Interviewer: The target is a macro domain-containing protein from Deinococcus: MGGTPTGSAVITPAFELSSQGVEHIIHAVGPIWRGGESGEAELLAGAYRASLQLATRASCASVSFPAISTGVYGYPLGPACEVALKTIAAYLDEVPELEVRLVLYDRGSFNTAQRLREQLGL

The starting design is a 64-residue minibinder: MRRYISKKGNKFILYEYDGDKRKKSEFDSWDEADEYIDKNLGDYEKPFLNFSKKDDIISIFEAK

A model of the two together, with the target as the first chain:
């Protein structure tokens, strides 16, 4: 786990969460927000794509994500959601059998993400 | 109580489950569905967007 590059992910067994039906835990490394001119969007997309690929390789039927990088890492919610939505949609065009969930912290964040989804046609 | 929204064509369909009983409401836009939920169903928790090629469910949330 140490030394995992930004924009990537690693996967581990679920350990204690196995009793809740969770088979694996993916540890994605999103970027720290530095204003948007340091490649943050590409790094964030990389974190989602790496996680989706690990889930697929592990034969997971489904995977759930938070809004990566929007906590203490400071990524603004709107732009972060846009990256997540586009990356997930593009991945599902390639791997249509996977089910993906984007879990939002509260009602406001959920509405922001849902409105972006509608605006983008995703 | 679990609630979910499906998108079928241009319609948004809210399903509400209370035990074995299901209530179905249809809306012409997300804004109308969201307004209905806000006005009539109170707070909710654990909301997530659902991405699936296997069904038309686009979001799921629980009654608080």

Where do they meet?

Designer: The binder's fourth strand runs along the target's strand from Glu99 to Leu104, pairing backbone to backbone. Its first helix faces the target helix spanning Arg107 to Glu118, and its Phe51 reaches toward the target's Leu85 and Ile88. All the structures and binding effects here come from computation, not measurement. Each round is compared with the reference, the best design so far. Residues numbered 85 or higher are the target's; lower numbers are the binder's.

Interviewer: Does D34N weaken or strengthen the association with the target?

Designer: Neither, in the prediction. Asp34, on the binder's first helix, forms a salt bridge with the target's Arg107. Neutral asparagine hydrogen-bonds to Asn111 instead, so that charge pair seems dispensable. The starting design remains the reference.

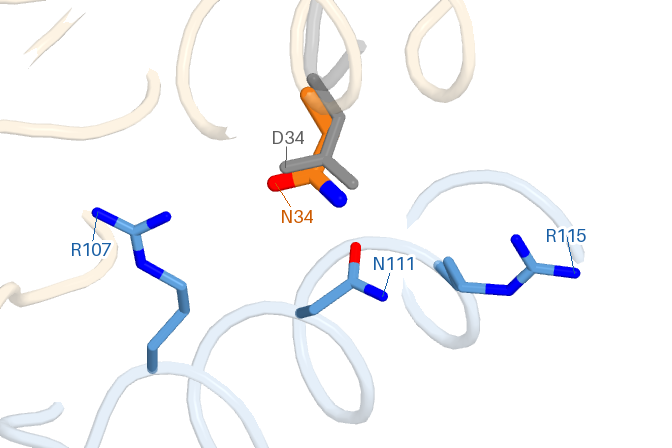
D34N near the target's Arg107, Asn111 and Arg115, with the old side chain gray, the new one orange and target residues blue. Here and below, any dashes link polar atoms that lie close in one sampled model; the description keeps to bonds found in a majority of the models.

Interviewer: Suppose I say Y44Q with I58Y would impair recognition. True?

Designer: True, predicted recognition suffers badly. Tyr44, in a loop, rests against the target's Arg107, while Ile58, on the fifth strand, makes a backbone hydrogen bond to Arg117. The variant has no reliable placement. Losing one ring or accommodating another could be responsible.

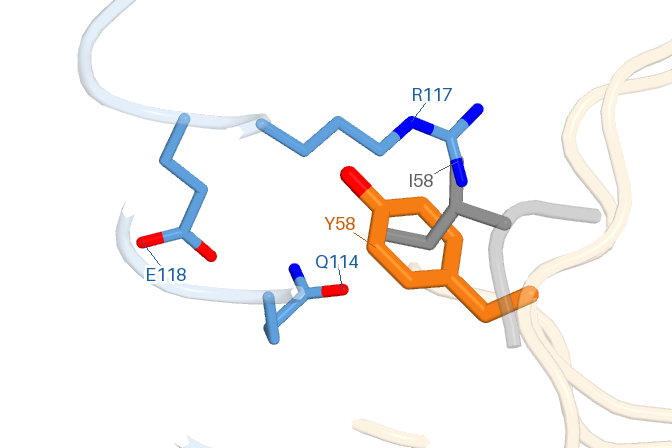
I58Y beside the target's Gln114, Arg117 and Glu118.

Interviewer: Will the target be bound less tightly after L49R?

Designer: Yes, far less tightly, by prediction. Leu49 sits on the pairing strand, its side chain among the target's Leu102, Phe110, Ala113 and Gln114. With arginine, no convincing complex emerges. A long, charged side chain probably fits poorly in that largely nonpolar space.

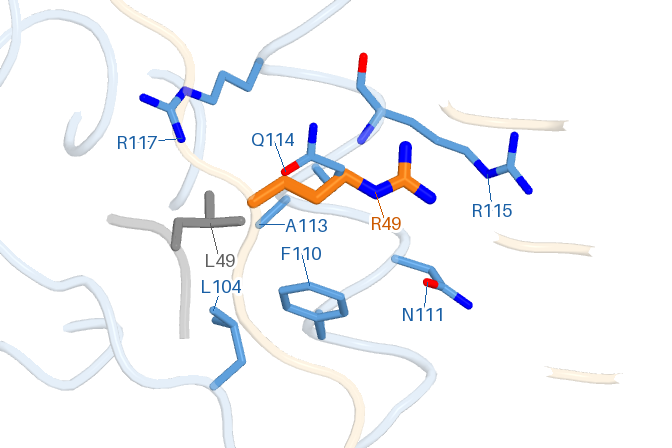
L49R, laid onto the earlier design's pose, near the target's Phe110, Ala113 and Gln114.

Interviewer: Tighter or looser binding after F51Q?

Designer: Much looser, as modelled. Phe51, at the end of that strand, nestles among the target's Leu85, Ile88, Val100 and Arg117. The glutamine variant finds no dependable arrangement, presumably because a polar amide is a poor substitute for a ring in a greasy pocket.

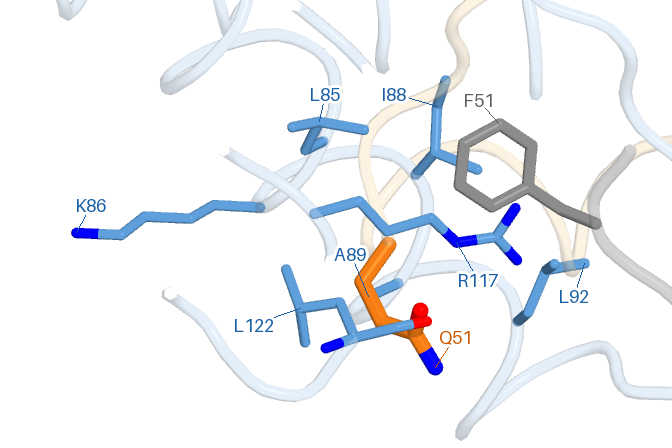
F51Q, laid onto the earlier design's pose, near the target's Leu85, Ile88 and Arg117.

Interviewer: Is D31E with F48L something I'd regret ordering, binding-wise?

Designer: Not really; predicted binding is about unchanged. On the first helix, Asp31 forms a salt bridge with the target's Arg115, whereas glutamate keeps no steady contact. Leu48 lies across Arg101 and Val103 as phenylalanine does. Neither that bridge nor that ring looks essential, but the reference stays.

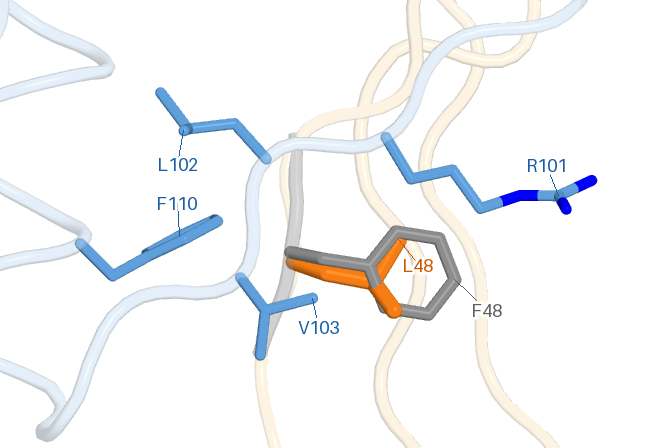
F48L beside the target's Arg101 and Val103.

Interviewer: Do Y44F and L49F together weaken or strengthen the association?

Designer: They weaken it in the prediction, and the binder's position becomes uncertain. Tyr44 loses its hydroxyl beside the target's Arg107, and Leu49 becomes a rigid ring next to Phe110 and Ala113. I suspect crowding at 49, though the swaps can't be separated.

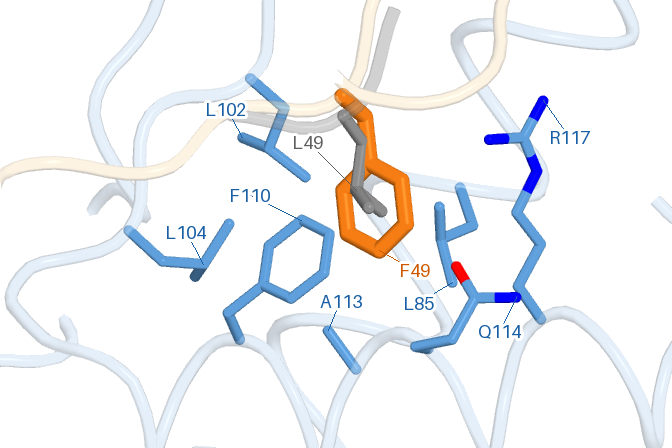
L49F among the target's Leu102, Phe110, Ala113 and Gln114.

Interviewer: N50E with K53W would impair recognition. True?

Designer: True, modelled recognition declines. Asn50, on the pairing strand, has a backbone hydrogen bond to the target's Arg117. Lys53, in the following loop, touches Leu92 and Pro96 and forms a salt bridge with Asp93. Tryptophan cannot supply that charge, and Glu50 adds acid near the target's Glu99. Either might matter; there is no trustworthy structure to consult.

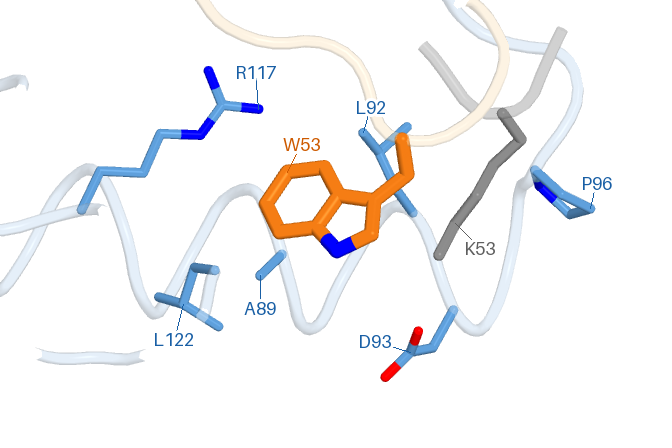
K53W, laid onto the earlier design's pose, near the target's Leu92, Asp93 and Pro96.

Interviewer: Will the target be held less tightly after S59D?

Designer: Yes, less tightly, as computed. Ser59, on the fifth strand, sits against the target's Phe110. The aspartate variant has no well-defined placement, perhaps because a carboxylate would have to shed water beside a nonpolar ring.

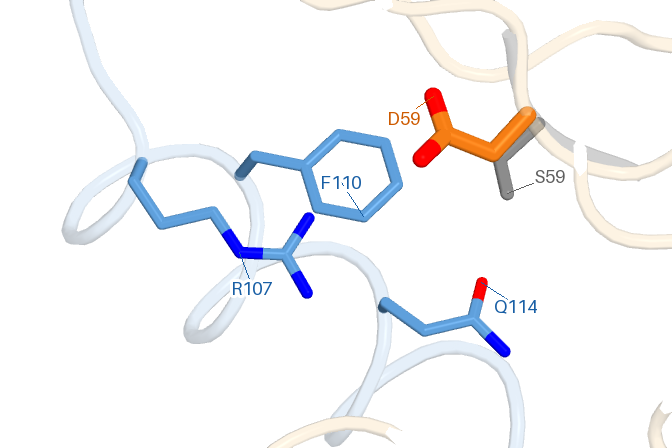
S59D near the target's Arg107, Phe110 and Gln114.

Interviewer: Tighter or looser after D34L with I58L?

Designer: Neither, really, in the prediction. Leu34 trades the salt bridge with the target's Arg107 for contact with Phe110. Leu58 keeps the backbone bond to Arg117 and also leans against it. Meanwhile, the binder's Pro47 loses its strand pairing with Leu104. Gains and losses may cancel, and the reference stands.

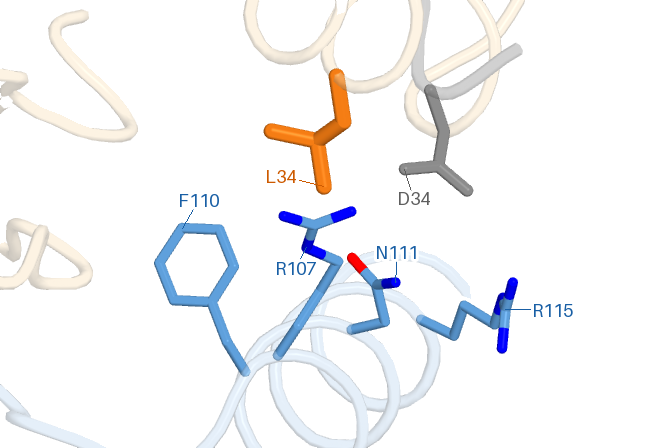
D34L near the target's Arg107, Phe110 and Asn111.

Interviewer: Would I regret ordering F51I?

Designer: Probably; predicted binding gets worse. Isoleucine keeps the backbone bond to the target's Val100, still touches Val100 and Ile88, and picks up Leu92, but it loses Leu85 and Arg117. Being hydrophobic is apparently not enough; the ring's reach seems to count.

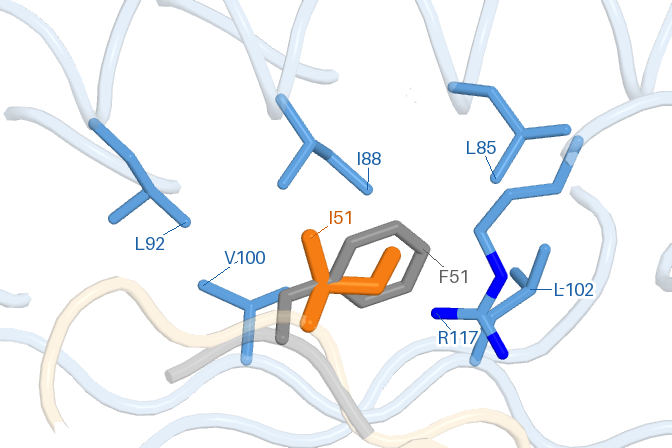
F51I among the target's Leu85, Ile88, Leu92 and Val100.

Interviewer: Do P47A and F48E together weaken or strengthen the association?

Designer: They strengthen it, by prediction, and become part of the reference. Ala47 keeps proline's backbone bond to the target's Leu104 and its contact with Phe110. Glu48 still lies across Arg101 and Val103 and adds a salt bridge to Arg101. The binder's Lys46 also meets Tyr105, and Phe61 meets Phe110. The charge pairing is a plausible cause, but removing proline could also relax the strand.

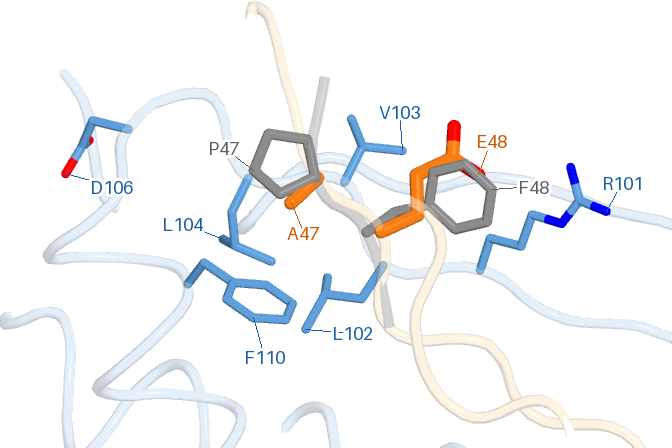
P47A and F48E along the target's Arg101, Val103, Leu104 and Phe110.

Interviewer: E45K with L49V would impair recognition. True?

Designer: Not true; predicted recognition improves, so both swaps are carried forward. Position 45, early in the pairing strand, only grazes the target's Tyr105 either way. Val49 keeps the backbone bond to Leu102 but gives up side-chain contact with it, touching Phe110, Ala113, Gln114 and now Arg117. The binder's Phe51 also reaches Leu92. Valine favors strands and may seat more neatly, although the charge reversal at 45 could contribute.

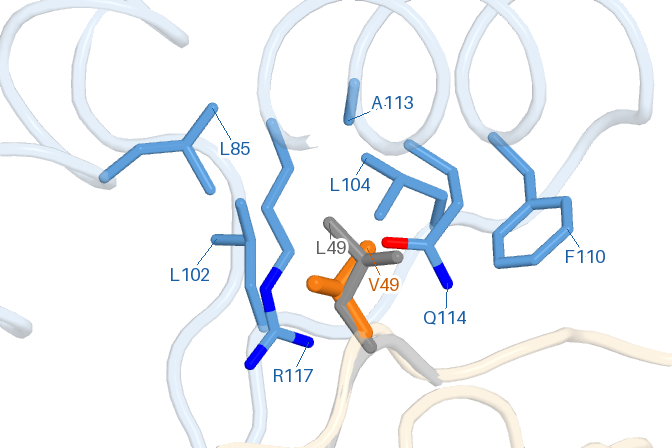
L49V among the target's Leu102, Phe110, Ala113 and Gln114.

Interviewer: Will the target be bound less tightly after D34A?

Designer: No, more tightly, as modelled, and this becomes the reference. Asp34's salt bridge and backbone hydrogen bond with the target's Arg107 disappear, and alanine merely brushes Asn111. However, the binder's Asp38 now hydrogen-bonds to Asn111, and Trp30 reaches Glu118. A small side chain may let the helices settle together better.

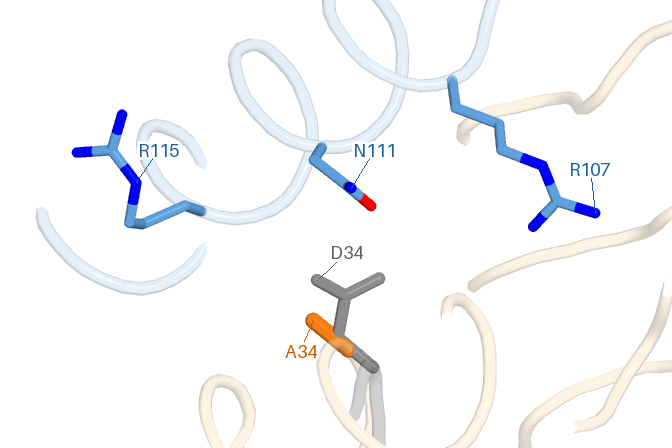
D34A near the target's Arg107, Asn111 and Arg115.

Interviewer: Tighter or looser after W30Y with F51L?

Designer: Looser, in the prediction. Trp30, on the first helix, spans the target's Phe110, Gln114, Arg115 and Glu118; tyrosine retains only Gln114. Leu51 keeps its backbone pairing but loses side-chain contact with Leu92 and Val100. Both smaller residues cover less surface, so either could be costly.

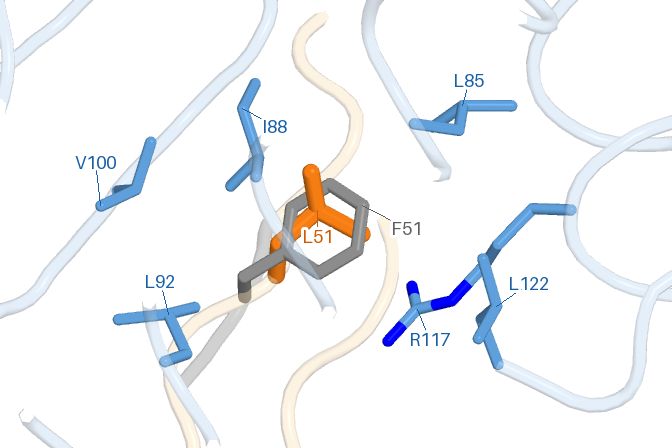
F51L among the target's Leu85, Ile88, Leu92 and Val100.

Interviewer: Would I regret ordering W30Y with F51Q?

Designer: Very likely; predicted binding gets far worse, with no credible placement. Both large rings are again replaced, but this variant differs from the last only in having glutamine rather than leucine at 51. That suggests polarity in the pocket by the target's Leu85 and Ile88 costs more than lost size alone.

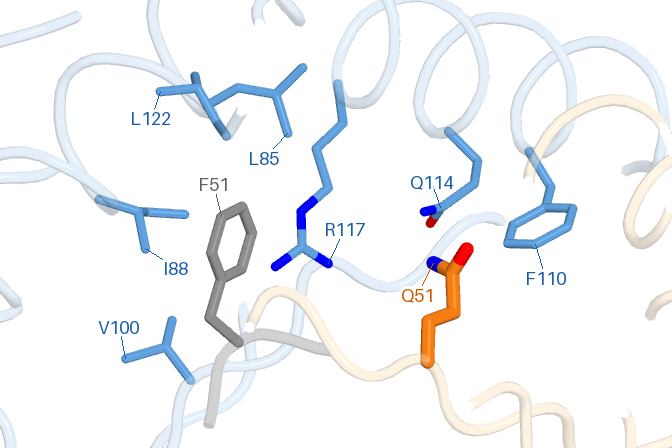
F51Q, laid onto the earlier design's pose, near the target's Leu85, Ile88 and Val100.

Interviewer: Does A34L weaken or strengthen the association?

Designer: It weakens it, as computed. Where alanine only skims the target's Asn111, leucine presses against Asn111 and Arg115. More contact need not help when a greasy side chain meets polar neighbors. Leucine seemed tolerable earlier, but that was against aspartate and alongside another swap.

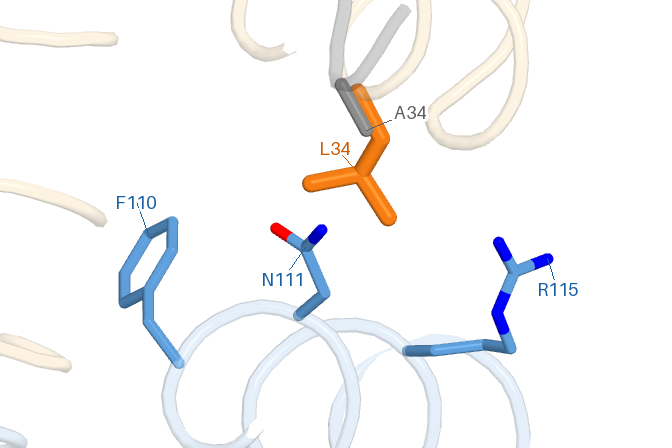
A34L near the target's Phe110, Asn111 and Arg115.

Interviewer: E48F with V49L would impair recognition. True?

Designer: True, predicted recognition is impaired. Both positions return to their starting residues. Phe48 still covers the target's Arg101 and Val103 but loses the salt bridge. Leu49 keeps valine's contacts and adds Arg117, while the binder's Phe51 slips away from Leu92. This supports Glu48 and Val49 as a pair, without dividing the credit.

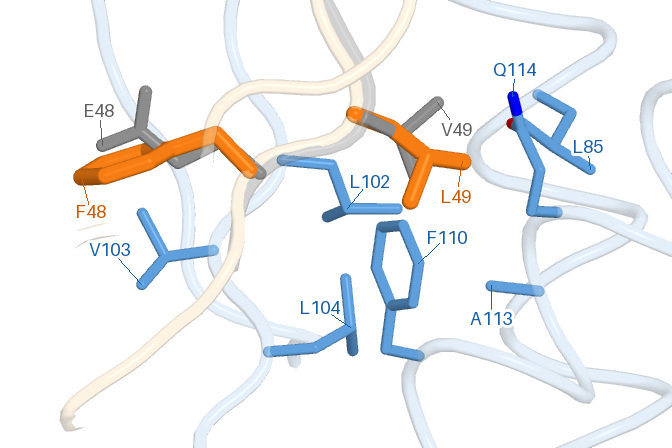
E48F and V49L near the target's Leu102, Val103, Phe110 and Ala113.

Interviewer: Will the target be bound less tightly after F12Q with K46Y?

Designer: Yes, far less tightly, by prediction. Phe12, on the second strand, rests against the target's Glu118; glutamine hydrogen-bonds to it instead. The binder's Lys7 loses its salt bridge to Glu118, and Trp30 no longer lies against that residue. Tyr46 touches Val103 and Tyr105 just as lysine does. Disruption around Glu118 may contribute, but the contacts don't fully explain so large a drop.

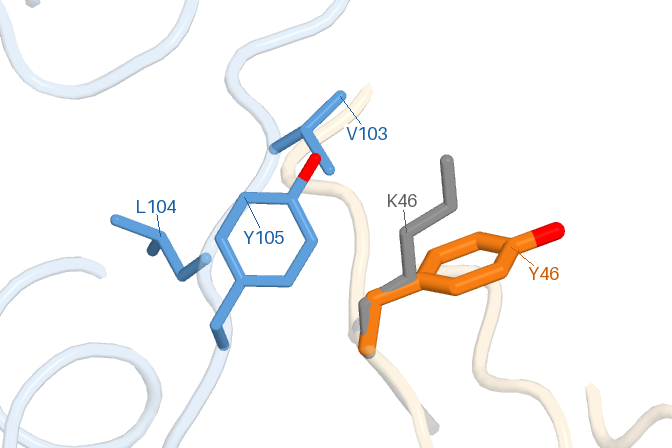
K46Y beside the target's Val103, Leu104 and Tyr105.

Interviewer: Which design comes out best?

Designer: The one carrying D34A, E45K, P47A, F48E and L49V. Its modelled interface is well defined, and it is predicted to bind far better than the start: MRRYISKKGNKFILYEYDGDKRKKSEFDSWDEAAEYIDKNLGDYKKAEVNFSKKDDIISIFEAK

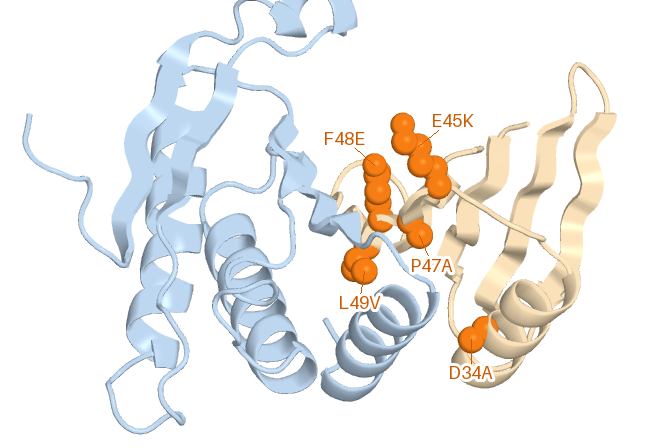
The whole final complex, with the target pale blue, the binder pale orange and side chains that differ from the start as orange spheres.

Interviewer: So what does this target want from a binder?

Designer: The predictions favor a strand whose positions 47, 49 and 51 pair with the backbone of the target's Leu104, Leu102 and Val100. Phenylalanine at 51 fills the pocket by Leu85, Ile88 and Leu92 better than the alternatives tried. Compact, nonpolar Ala47 and Val49 face Phe110, while Glu48 complements Arg101, though each arrived with another swap.

On the binder's helix, they favor alanine at 34, with Trp30 spread across the target's helix and Asp38 meeting Arg107 and Asn111. Phe12, Tyr44, Lys46 and Lys53 look worth keeping, on evidence from paired swaps only. The predictions argue against polar or smaller residues at 51, arginine and perhaps rings at 49, aspartate at 59 and bulk at 34.